# Stepwise mutation of a nanobody against a Devosia DUF6894 protein

The starting design was a nanobody (VHH) that sat against a DUF6894 domain-containing protein from Devosia, mainly through its CDR2 and CDR3 loops. All structures were predicted, and each effect on binding was calculated from the modelled interface rather than measured.

Target sequence: MPRYFFHVRDGQYLPDLSGTLCESDEQARAQAISAASEMIVQLGARFFDLRGWQMRVEEEGGRPLFTLYFSGLIVAAE

Starting nanobody: QVQLVESGGGLVQAGGSLTLSCVASGRTDIIIGMGWFRQAPGKEREFVAAINLALDTTNYADSVKGRFTISRDDAKNTVYLQMNSLKPEETAVYYCAARTNWFGFRKPEGYAYWGQGTQVTVSS

Residues are numbered sequentially along each chain, not by an antibody scheme. In CDR3, Trp102 lay against target Phe6, Val8, Leu14 and Met39 and hydrogen-bonded to the Phe6 backbone. Binder Phe103 rested on target Phe6, Thr20, Gln31 and Ala35, and binder Phe105 on target Glu38 and Gln42.

In CDR2, Ala54 touched target Leu14 and made a backbone hydrogen bond to Gln12, while Leu55 touched target Met39 and made one to Arg46. Binder Thr57 leaned on target Gln42 and hydrogen-bonded to it. Each mutant was built on and compared with the current lead, initially this design.

1. With p.Ile30Phe in CDR1, predicted affinity was lower. Isoleucine had only grazed target Leu17 and Ser18, and the mutant could not be placed reliably, so the contacts left the loss unexplained.

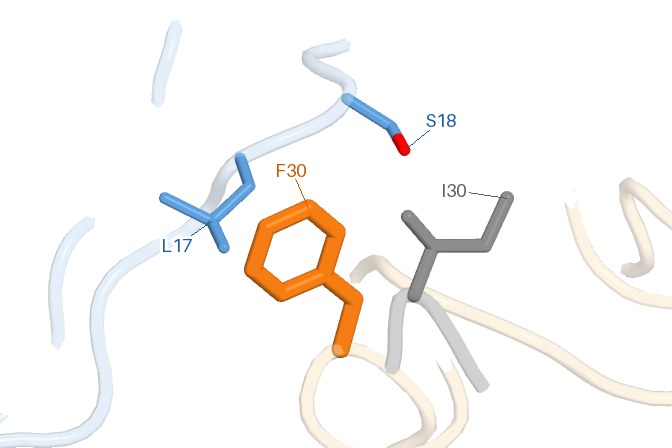
The p.Ile30Phe site beside target Leu17 and Ser18, with the old side chain gray, the new one orange and target residues blue. Dashes in these pictures mark polar contacts in a single prediction; some don't hold up in repeat predictions, and the text doesn't count them.

2. The CDR3 mutation p.Trp102Phe scored below the current lead. No dependable binding geometry emerged. Phenylalanine is aromatic but smaller than tryptophan and lacks its ring NH, so it probably lost the bond to the target Phe6 backbone and covered less of the hydrophobic patch.

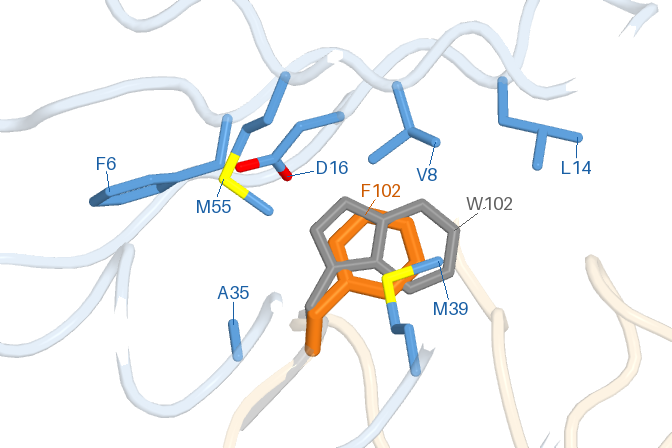
The p.Trp102Phe site among target Phe6, Val8, Leu14 and Met39.

3. At the same position, p.Trp102Lys was predicted to bind worse. Its placement was uncertain, but a flexible, charged chain was likely a poor substitute for a broad ring against target Phe6, Val8, Leu14 and Met39.

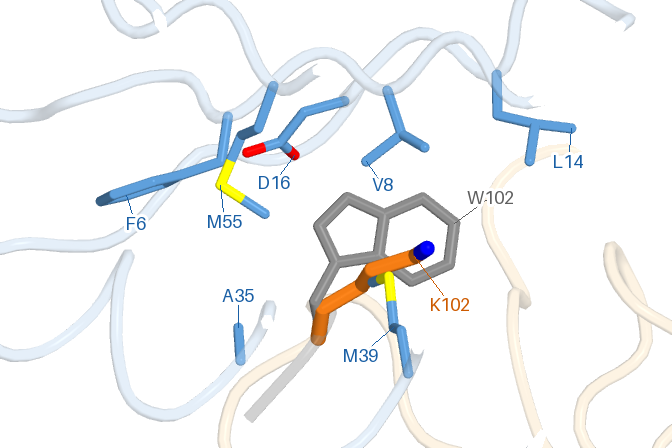
The p.Trp102Lys mutant laid onto the earlier pose, near target Phe6, Val8, Leu14 and Met39.

4. The combination of p.Ala54Trp, p.Phe103Tyr and p.Gly104Val was disfavored by the calculation. All three added bulk, respectively near target Leu14, Phe6 and Glu38, the last of which glycine had only brushed. Crowding was plausible, but the complex was poorly defined and no single mutation could be blamed.

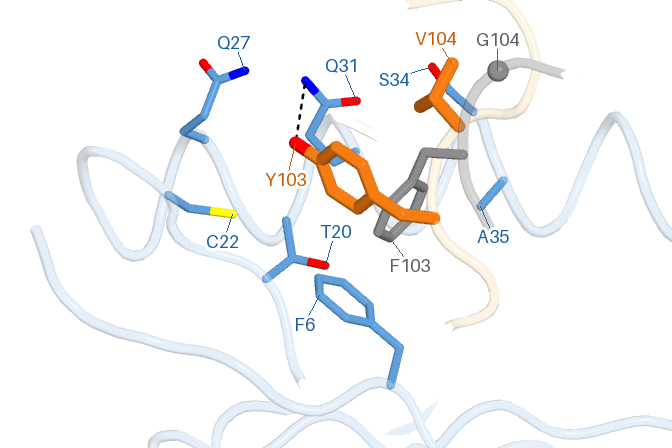
The p.Phe103Tyr and p.Gly104Val sites with target Phe6, Thr20, Gln31 and Ala35.

5. In CDR2, p.Thr57Asn lowered predicted affinity. Threonine had offered target Gln42 both packing and a hydrogen bond. Asparagine can also hydrogen-bond, so the missing methyl group or branched shape may have mattered, though the model was too uncertain to show it.

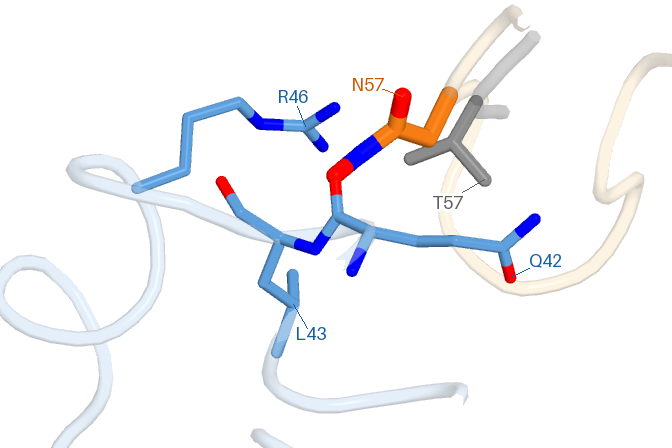
The p.Thr57Asn site beside target Gln42, Leu43 and Arg46.

6. The p.Trp102Tyr mutant scored below the current lead. It found no well-defined position. Tyrosine has a ring and a hydrogen-bond donor, but presumably could not both reach the target Phe6 backbone and cover the surrounding patch as tryptophan had.

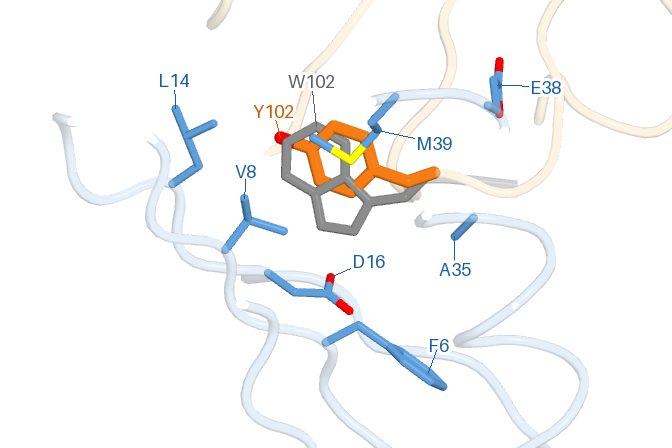
The p.Trp102Tyr site among target Phe6, Val8, Leu14 and Met39.

7. With p.Phe105Gln, predicted affinity was essentially unchanged, and the current lead was retained. This suggested that the ring lying on target Glu38 and Gln42 contributed little, although the glutamine's own contacts could not be established.

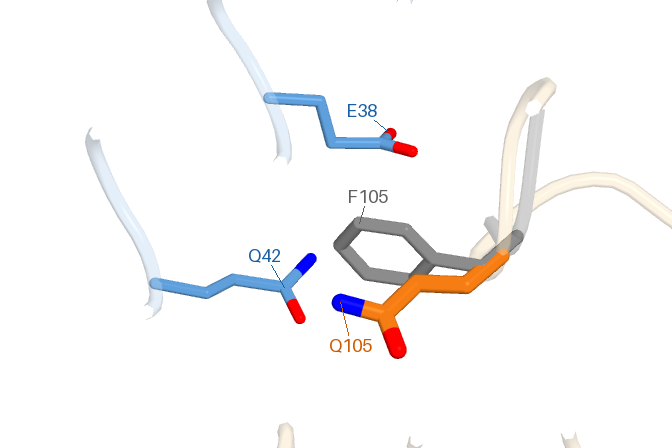
The p.Phe105Gln site next to target Glu38 and Gln42.

8. A mutant carrying p.Ala54Gly, p.Phe105Arg and p.Ala112Asp was predicted to bind worse. Glycine removed the methyl group near target Leu14, arginine replaced the ring beside target Glu38, and binder Ala112 had had no consistent partner. The model was too unreliable to show any arginine salt bridge, and the three effects could not be separated.

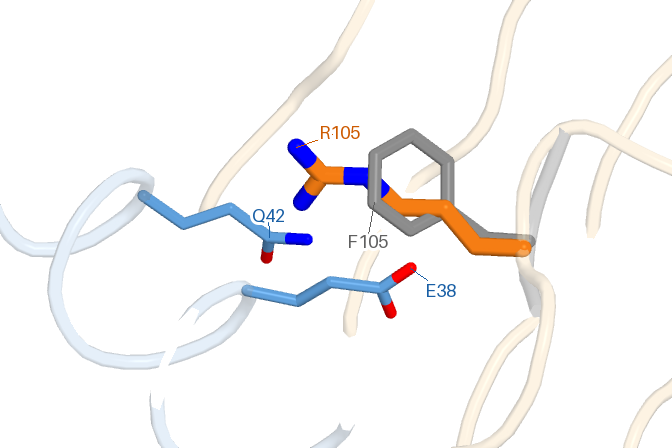
The p.Phe105Arg site, with the mutant laid onto the earlier pose, near target Glu38 and Gln42.

9. The calculation favored p.Phe103Trp, which became the current lead. Tryptophan met the same target residues as phenylalanine: Phe6, Thr20, Gln31 and Ala35. Its larger ring system probably covered that surface more fully, improving the fit without needing new partners.

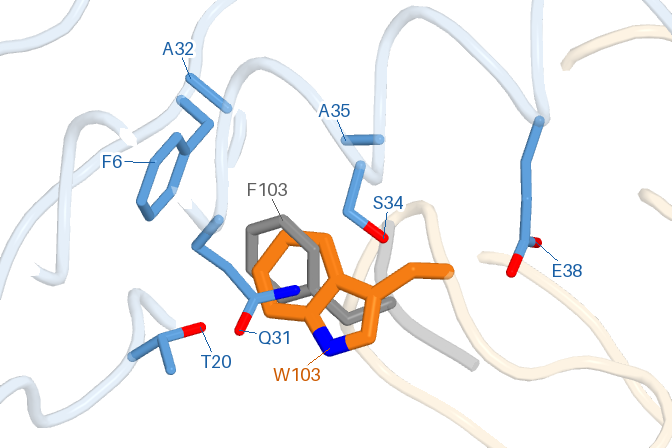
The p.Phe103Trp site with target Phe6, Thr20, Gln31 and Ala35.

10. Predicted affinity was higher with p.Thr57Val, and the mutation was carried forward. Valine stayed against target Gln42 but gave up the hydrogen bond. Elsewhere, binder Asn59 gained a hydrogen bond to that glutamine, binder Leu55 stopped resting on it, and binder Trp103 bonded to target Gln31. Together with the asparagine result, this suggested that position 57 benefited more from branched, nonpolar bulk than from a polar group.

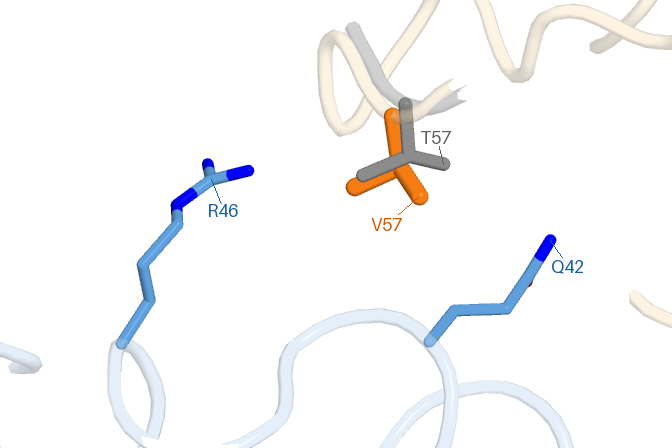
The p.Thr57Val site beside target Gln42 and Arg46.

11. In CDR1, p.Asp29Tyr scored below the current lead. Both side chains lay against target Leu17, so the ring gained no new partner, and the contacts did not account for the decline.

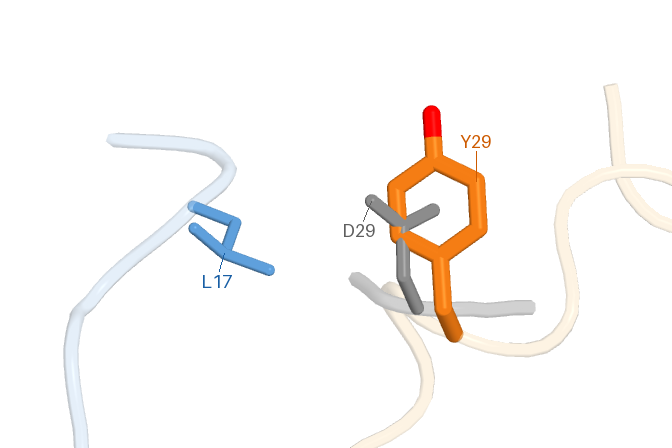
The p.Asp29Tyr site next to target Leu17.

12. The calculation disfavored p.Phe105Pro. In the current lead, Phe105 had rested on target Glu38 and Gln42 and made a backbone hydrogen bond to Glu38, whereas proline merely skimmed Gln42. The bonds from binder Gly104 to Glu38 and binder Asn59 to Gln42 also disappeared. Since glutamine had been tolerated earlier, proline's missing backbone NH and rigidity were likelier causes than loss of the aromatic ring.

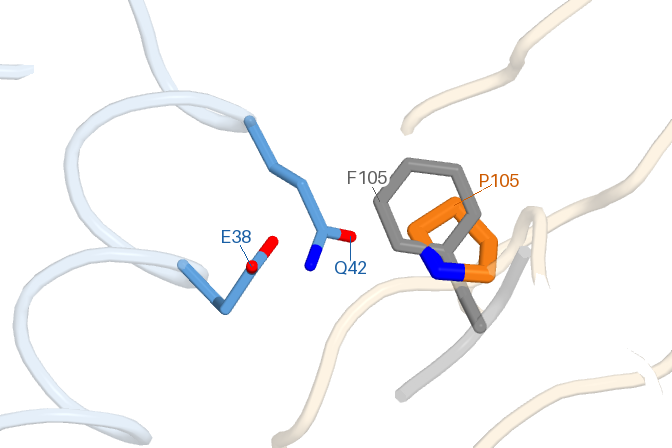
The p.Phe105Pro site with target Glu38 and Gln42.

13. Together, p.Leu53Trp, p.Ala54Ser and p.Thr100Ser scored above the current lead, and all three were kept. Where alanine had touched target Leu14, Ser54 hydrogen-bonded to target Asp10 and the target's own Trp53. The binder's new Trp53 lightly met target Gln12 and Leu14, where leucine had made no lasting contact. Binder Ser100 kept the side-chain bond that threonine had made to target Ser18, but not the backbone one. Binder Leu55 gained packing and a backbone bond with target Asp10, binder Val57 reached target Leu43, and binder Leu55 and Trp102 lost their packing on target Met39. The new polar network may have driven the gain, but no mutation was tested alone.

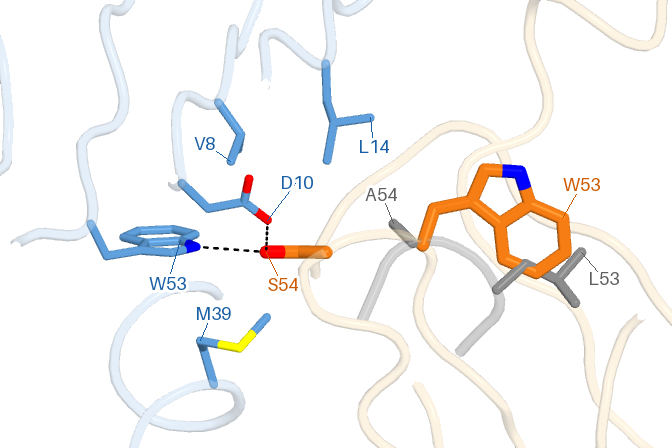
The p.Ala54Ser and p.Leu53Trp sites near target Asp10, Leu14 and Trp53.

14. Predicted affinity was far lower with p.Arg27His, p.Asn52Val and p.Gly104Tyr. Binder Arg27 and Asn52 had made only glancing contact with target Leu17 and Met39, respectively, while the Gly104 backbone had bonded to target Glu38. A bulky tyrosine may have distorted that part of CDR3, but with three mutations and no trustworthy structure, this remained conjecture.

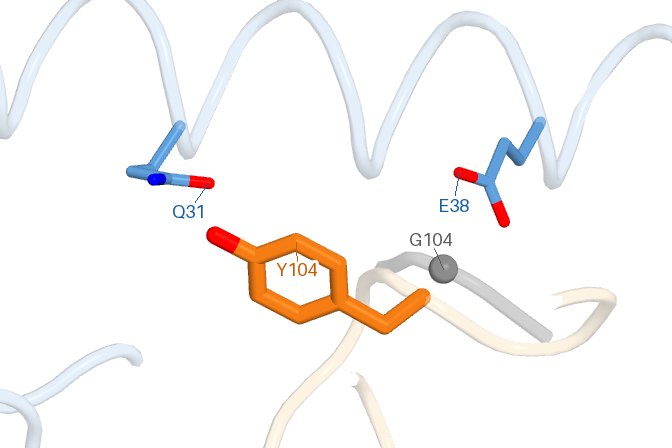
The p.Gly104Tyr site, with the mutant laid onto the earlier pose, near target Gln31 and Glu38.

15. The CDR1 mutant p.Ile32Leu was predicted to bind far better and became the current lead. Isoleucine had grazed target Pro15, and leucine grazed both Pro15 and Asp16. So small a difference did not explain so large a gain, though moving the side-chain branch might have helped the binder's loops settle.

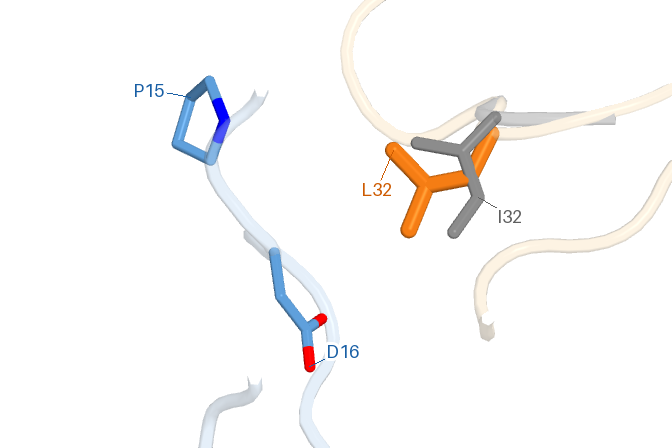
The p.Ile32Leu site beside target Pro15 and Asp16.

16. The p.Ser54Ile mutant scored far below the current lead. Its binding geometry was unresolved. Isoleucine has no hydroxyl to bond with target Asp10 and Trp53, and probably forced nonpolar bulk into a spot suited to a small polar group.

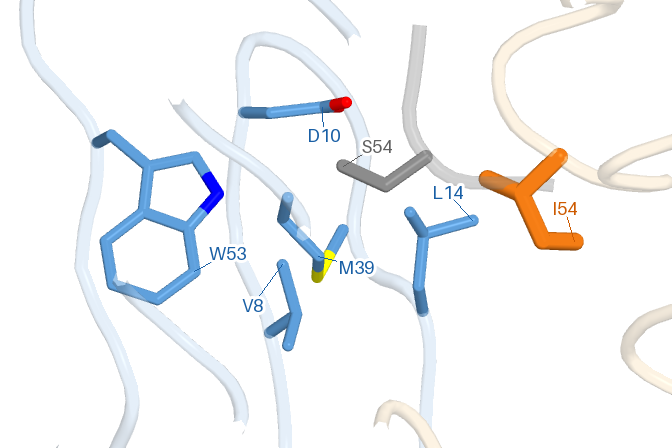
The p.Ser54Ile site among target Val8, Asp10, Leu14 and Trp53.

17. With p.Leu32Val, predicted affinity was lower. The shorter side chain lost leucine's light contact with target Pro15 and Asp16. Binder Ile30 settled onto target Leu17, but binder Phe105 lost its backbone bond to target Glu38. Valine and isoleucine both branch next to the backbone, so leucine's more distant branch may have fitted this position better.

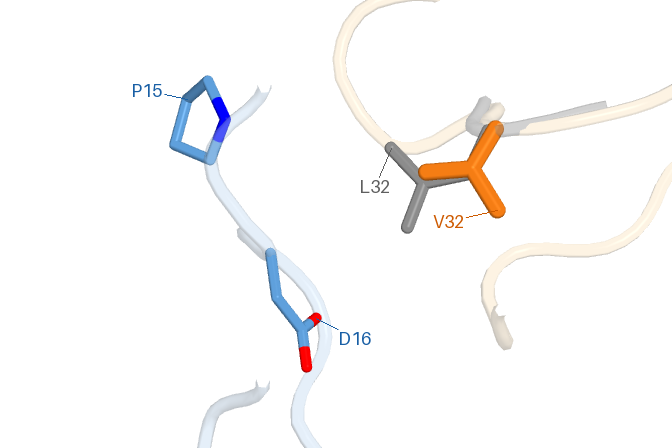
The p.Leu32Val site with target Pro15 and Asp16.

The best design overall was mutant 15, which had a confidently modelled interface and was predicted to bind far better than the start. It carried p.Ile32Leu, p.Leu53Trp, p.Ala54Ser, p.Thr57Val, p.Thr100Ser and p.Phe103Trp.

Final nanobody: QVQLVESGGGLVQAGGSLTLSCVASGRTDIILGMGWFRQAPGKEREFVAAINWSLDVTNYADSVKGRFTISRDDAKNTVYLQMNSLKPEETAVYYCAARSNWWGFRKPEGYAYWGQGTQVTVSS

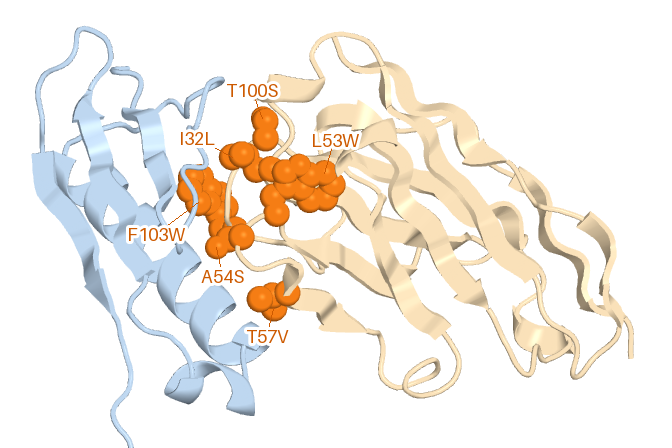
The whole final complex, with the target pale blue, the binder pale orange and side chains that differ from the start as orange spheres.

Against this target, the predictions favored two adjacent tryptophans in CDR3. Trp102 covered target Phe6, Val8, Leu14 and Met55 and bonded to the Phe6 backbone, while Trp103 covered target Phe6, Thr20, Gln31 and Ala35. Binder Gly104 and Phe105 held target Glu38 through their backbones.

In CDR2, the calculations favored a small hydroxyl-bearing residue at 54, facing target Asp10 and Trp53, and a compact nonpolar valine at 57, against target Met39, Gln42 and Leu43. Between them, binder Leu55 made backbone bonds to target Asp10 and Arg46. In CDR1, they preferred leucine at 32 despite its slight contact, and aspartate over tyrosine at 29, beside target Leu17.

The predictions argued against phenylalanine, tyrosine or lysine at binder position 102, proline at 105, isoleucine at 54, asparagine at 57 and phenylalanine at 30. Larger residues at 104 were also suspect, although they were tried only alongside other mutations.